Designing a nanobody against PTS sugar transporter subunit IIB

The target, PTS sugar transporter subunit IIB: MLKVVTVCGMGVGTSLIMKMTVEKALERIDVKANVEHWDMGTVESQSADLIVTTRDFEKNFKDREDVVFLDNPVDEESAEEKLRIYFEERE

The starting nanobody and initial template, numbered sequentially along its chain: QVQLQESGGGLVQAGGSLRLSCAASGTSRVILRYGWYRQAPGKERELVASIPLTRRTNYADSVKGRFTISRDNAKNTVYLQMNSLKPEDTAVYYCAVLLLGSRLPRGEYDYWGQGTQVTVSS

A model of the two together, with the target as the first chain:
């Protein structure tokens, strides 16, 4: 099972909405995953297959290829497109 | 170090079927994409089929409707079911993998198998 982790610094409510946004986006592109929301401390101490976060955290994840950045954590269509690009080969 | 083990090649009469398998070992990283490629004598290596995690498969036009790629993520294994085989399908078939988080361009692969011979006789 692919483990996807969301990281958001905007507060508990936004973190849960971002998790739901990512869950819906992954479902729409047919990627089976377990999605969890973590704080940065948990990210630093535990492992996931993919991290999805916002551009506010770009410096925390500099030079990593297992991270996807969302511009808007509640925009399901935008999240779908970014995750599709990440998971599919671009010819 | 990741190793790819192909199996299932061999000699088959035209119209027959073969199922190729390729098992990946030596990694705990998720495999983002598998590819099957083939190379006939005197020809360049060509894509036969590919399958990403989204399972939006891609096929060469010459094999569409006859070949089916699939993956078993629990076993880190990719399959190629080849039906209605033709002499033109004769080639060495290679599997390839791209690991999740790889720095390679998306059209490239991290690891390649040794290849398995498929020979289709008339």

Every structure and binding outcome described here is a computational prediction, not a measurement.

1. What does R56E in the nanobody's CDR2 do? Result: The candidate is expected to be a much weaker binder. R56 forms a salt bridge with target E88, despite lying near the positive target R84. Glutamate probably turns that attraction into repulsion, though the candidate has no reliable pose to confirm it.

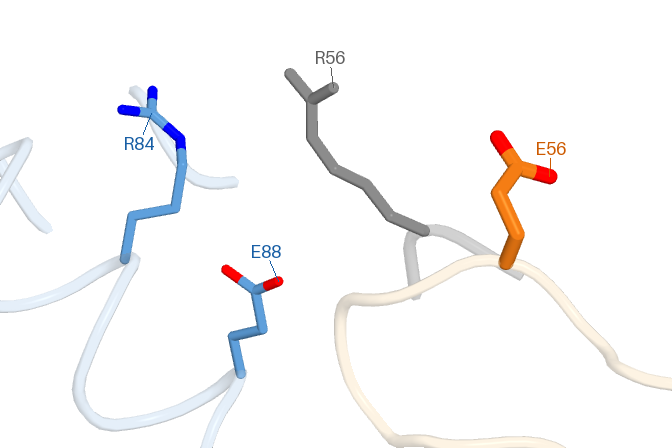
R56E beside target R84 and E88, with the old side chain gray, the new one orange and target residues blue. Throughout, dashed lines are the polar contacts of just the one model drawn; only those that persist from model to model count as bonds in the text.

2. How do R33K in CDR1 and R103K in CDR3 compare with the template? Result: Predicted binding is about the same, and the template stays. The salt bridge from position 33 to target E89 fades to a glancing contact. K103 still rests against target E65 but loses the hydrogen bond to the target's D63 backbone. Keeping both positive charges may cushion these losses.

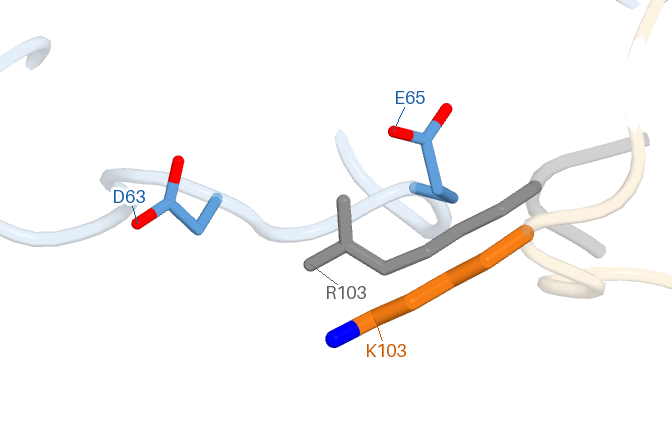
R103K with target D63 and E65.

3. What follows from L53M in CDR2 with Y109K in CDR3? Result: A weaker binder is expected. L53 lies against target F87, while Y109 has no lasting target contact. Branched leucine may suit the aromatic ring better than flexible methionine, but the candidate's placement is uncertain and neither change is tested alone.

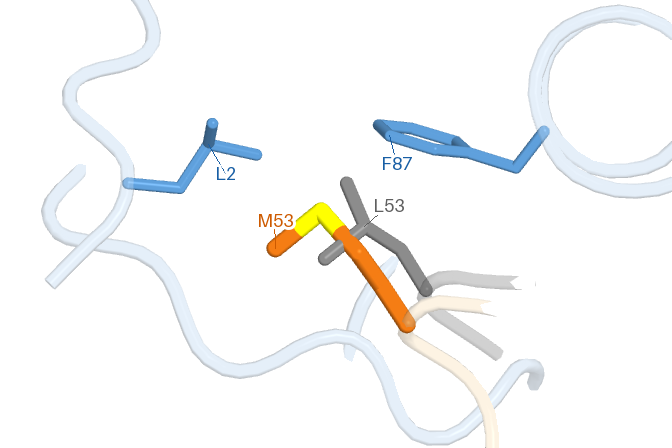
L53M with target L2 and F87.

4. What if R33K is paired with R56H? Result: This pair is expected to weaken binding. The template's arginines form salt bridges with target E89 and E88, and the candidate cannot be placed dependably. Since R33K is tolerated in candidate 2, the shorter, mostly neutral histidine is the likelier cause, although the losses may add up.

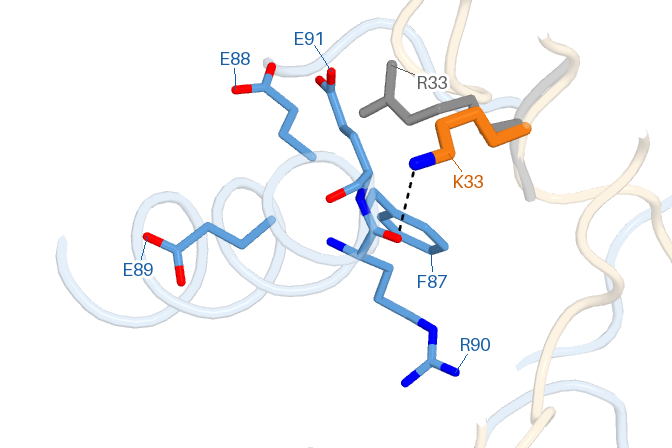
R33K with target F87, E88, E89, R90 and E91.

5. How does the nanobody fare with T54D in CDR2 and Y109D? Result: It is expected to bind far more weakly. T54 touches target I29 and E88 and hydrogen-bonds to the latter, while Y109 has no regular partner. No trustworthy pose emerges. Aspartate beside E88 plausibly causes repulsion, but Y109D could contribute.

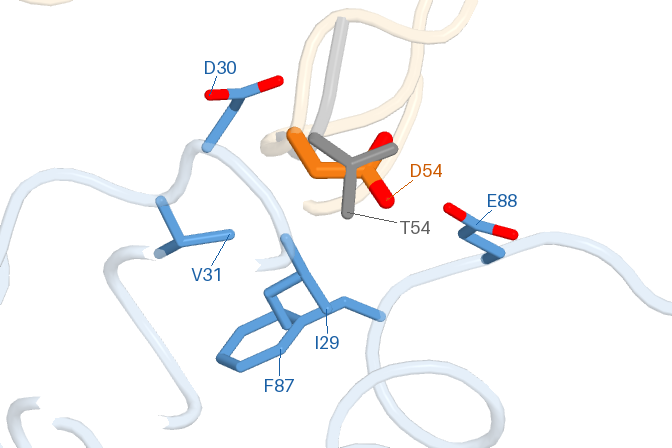
T54D laid onto the template's pose, with target I29, D30, V31, F87 and E88.

6. What is the effect of G101D in CDR3? Result: The prediction is for a much weaker binder. G101 just grazes target E65, D66 and Y86, and the candidate has no well-defined pose. Aspartate adds bulk and negative charge near acidic residues, and either could explain the loss.

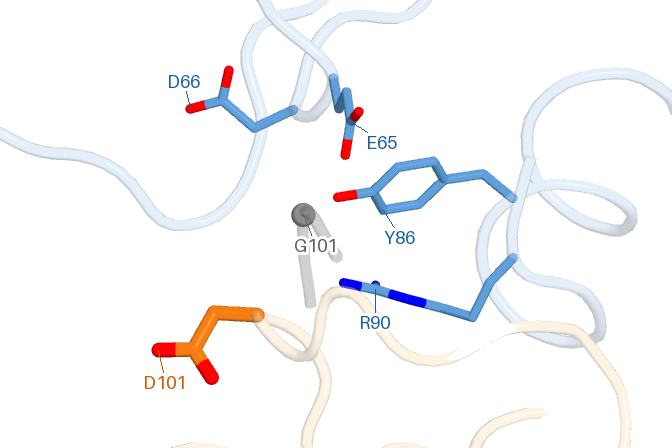
G101D with target E65, D66, Y86 and R90.

7. What comes of R33P with R106H in CDR3? Result: Expected binding drops sharply. R33 pairs with target E89, whereas R106 only brushes target E89 and R90. Proline cannot form that salt bridge and may distort CDR1. It is the likelier cause, though the changes come together and the candidate's pose is unresolved.

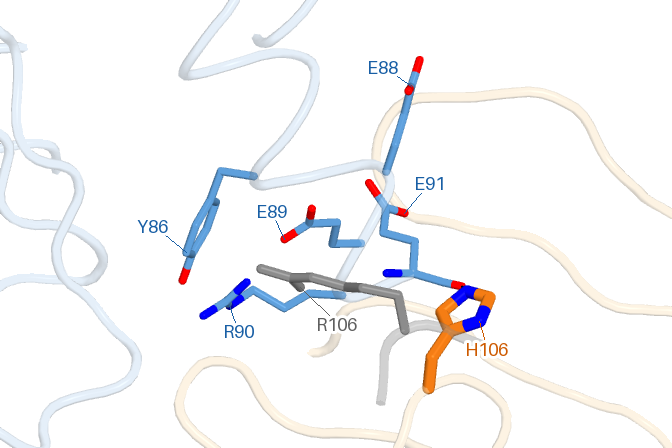
R106H with target Y86, E88, E89, R90 and E91.

8. What happens with V30F in CDR1 and P52V in CDR2? Result: The candidate is expected to be a stronger binder and becomes the template. V30 contacts target L2 and D49, whereas F30 covers the hydrophobic M1 and L2. V52 settles against target E88, which proline hardly reaches, and nanobody L53 gains contact with target V31. Closer packing probably helps, but the credit cannot be divided.

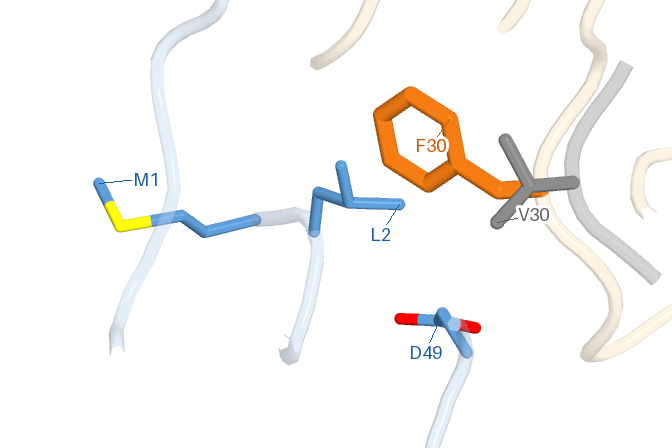
V30F with target M1, L2 and D49.

9. What does R33G do? Result: A far weaker binder is expected. In this template R33 leans on target E91, and the glycine candidate has no convincing pose. Glycine removes a long, positive side chain from the target's acidic tail and may also loosen CDR1.

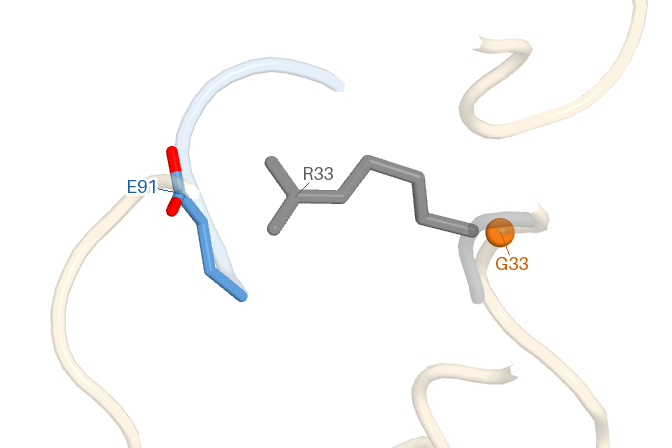
R33G laid onto the template's pose, with target E91.

10. How do L98R and P105K, both in CDR3, affect binding? Result: Stronger binding is expected, and both are carried forward. L98 scarcely meets target R90, but R98 forms a salt bridge with target E89. Nanobody L32 and R33 shift from R90 and E91 to E89, R33 as a salt bridge, while R56 nears the like-charged target R90. Position 105 has no stable contact either way, so R98 is the more plausible, though unproven, source of the gain.

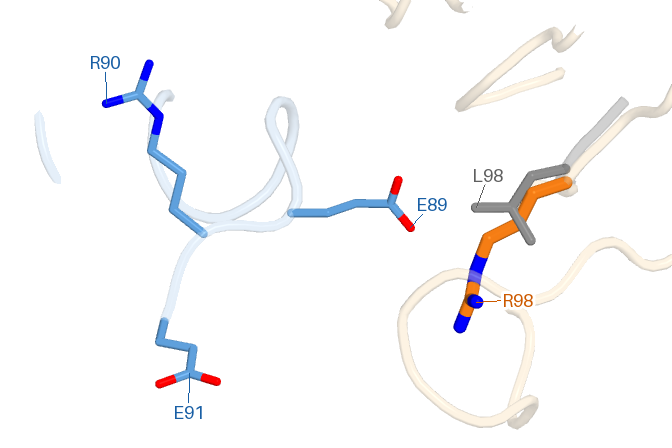
L98R with target E89, R90 and E91.

11. What about R55N in CDR2? Result: This candidate is expected to be a stronger binder and takes over as the template. Both side chains only skim target D30. Nanobody R106 gains contact with target E89, while R56 loses a hydrogen bond to the target's E88 backbone. These contacts do not clearly explain the gain.

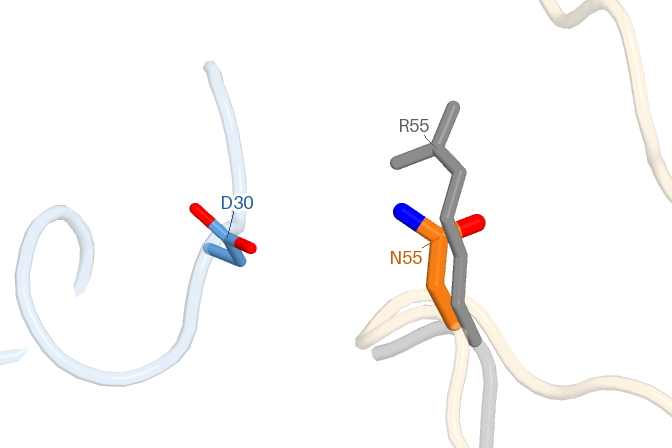
R55N with target D30.

12. What does L32N in CDR1 bring? Result: The expectation is a stronger binder, so N32 joins the template. Leucine simply rests on target F87 and E89. Asparagine keeps the F87 contact and hydrogen-bonds to both the F87 backbone and E89, which probably makes it the better fit. Nearby, nanobody G101 gains a backbone hydrogen bond to target Y86, T54 reaches F87, and R33 sits closer against E89. Nanobody R56 leaves target R90, while L53 and R106 lose their packing against V31 and E89.

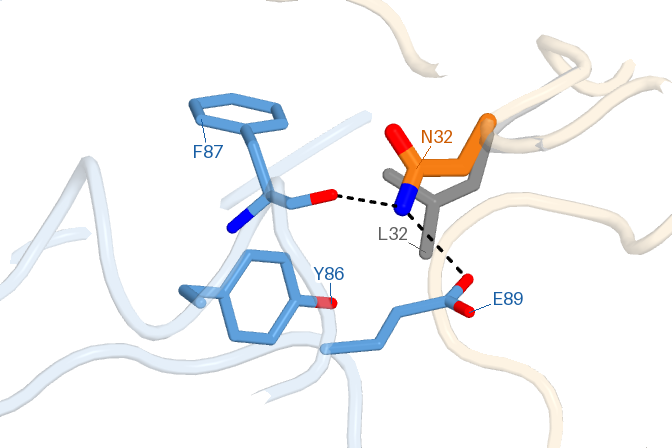
L32N with target Y86, F87 and E89.

13. How do S28F in CDR1 and R106H perform together? Result: The candidate is expected to bind about as well, so the template holds. S28 grazes target D49, and F28 finds no lasting partner. H106 loses arginine's salt bridge to target E91 but keeps the hydrogen bond to the E89 backbone and lies along E89, R90 and E91, which may compensate. Nanobody T54 loses contact with target F87.

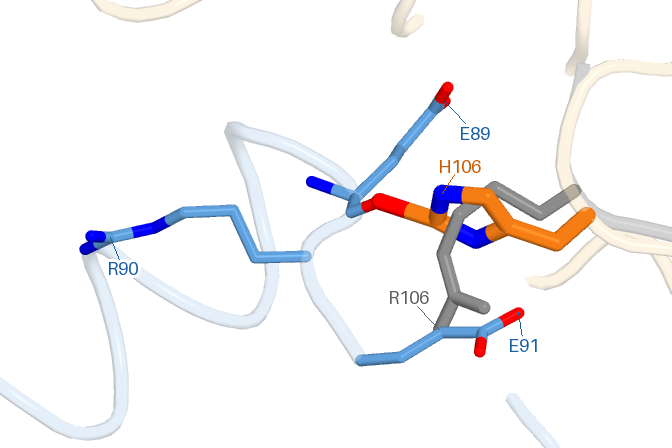
R106H with target E89, R90 and E91.

14. What if N55D is combined with R106L? Result: No real change in binding is expected, and neither is kept. N55 hydrogen-bonds to target D30 in the current template, whereas D55 makes no consistent contact. L106 gives up the E91 salt bridge and the E89 backbone hydrogen bond but lies against target E89, R90 and E91. The lost polar contacts appear dispensable.

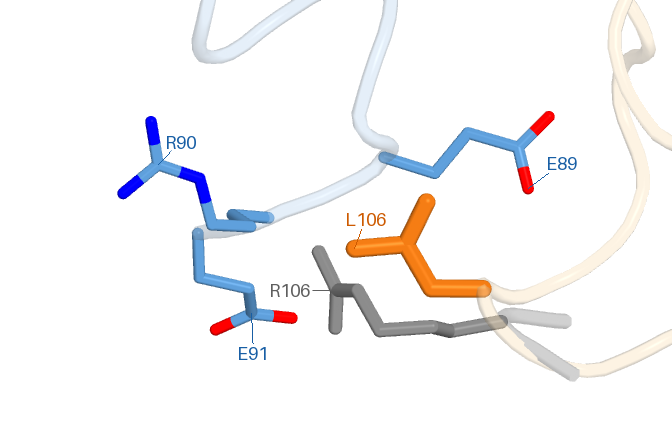
R106L with target E89, R90 and E91.

15. What do R56K and R106G do? Result: Expected binding stays roughly level, and the template is retained. K56 rests against target E88 as arginine does, preserving the positive charge. G106 loses the contacts with target E89 and E91, suggesting that this side chain contributes little.

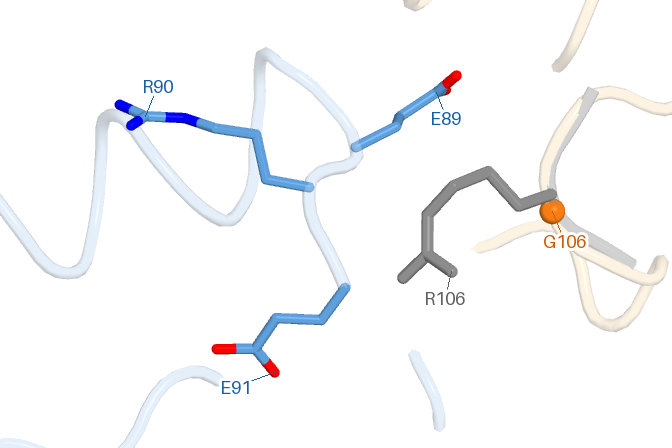
R106G with target E89, R90 and E91.

16. What happens when R33N accompanies R56K? Result: The candidate is expected to be a weaker binder and is set aside. N33 loses the salt bridge and packing with target E89, while K56 still meets E88. Nanobody N32 loses its hydrogen bond to E89, and V52 and R106 lose packing against E88 and E91. A new salt bridge from R103 to target E65 does not compensate. Because R56K is tolerated in candidate 15, R33N is the probable cause.

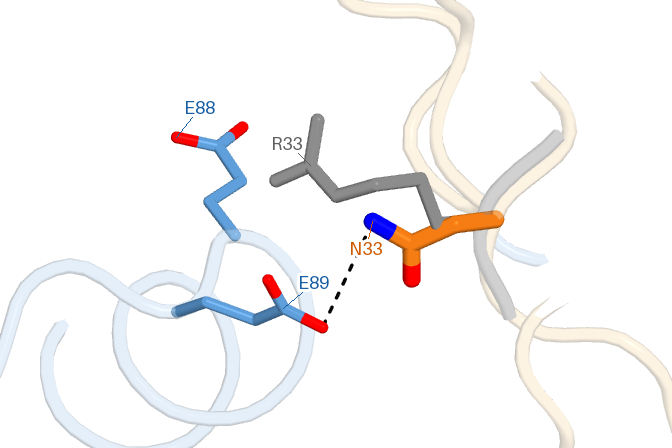
R33N with target E88 and E89.

The best design is candidate 12, which carries V30F, L32N, P52V, R55N, L98R and P105K. It has a confidently modelled interface and is expected to be a much stronger binder than the starting nanobody.

Its sequence: QVQLQESGGGLVQAGGSLRLSCAASGTSRFINRYGWYRQAPGKERELVASIVLTNRTNYADSVKGRFTISRDNAKNTVYLQMNSLKPEDTAVYYCAVRLLGSRLKRGEYDYWGQGTQVTVSS

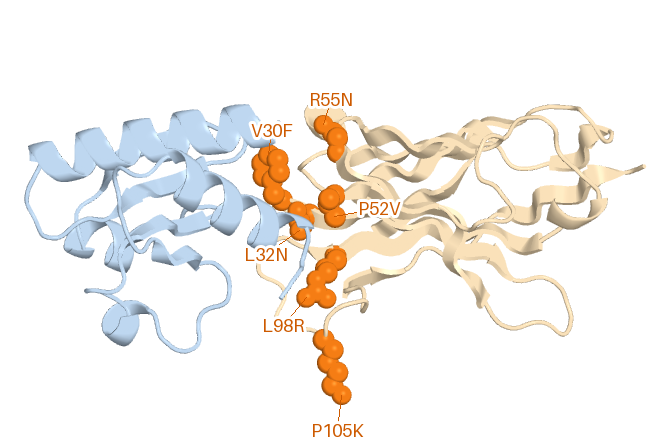
The whole final complex, with the target pale blue, the nanobody pale orange and side chains that differ from the start as orange spheres.

The predictions favor a binder that grips the target's Y86, F87 and E88 at the end of a helix, along with the adjoining E89. Around the acidic residues they favor positive side chains: R33 and R98 toward E89, and arginine or lysine at 56 beside E88. Hydrogen bonds come from nanobody N32 to F87 and E89, from T54 to E88, and from the G101 backbone to Y86. Nonpolar packing comes from F30 on target M1, L2 and D49, V52 on E88, L53 on F87, and L100 on D49, Y86 and F87. Asparagine is preferred to arginine at nanobody position 55, while 106 accepts very different side chains.

The predictions argue against acidic residues at nanobody positions 56 and 101, and probably 54, all of which face target carboxylates. They also disfavor removing the long, positive side chain at 33.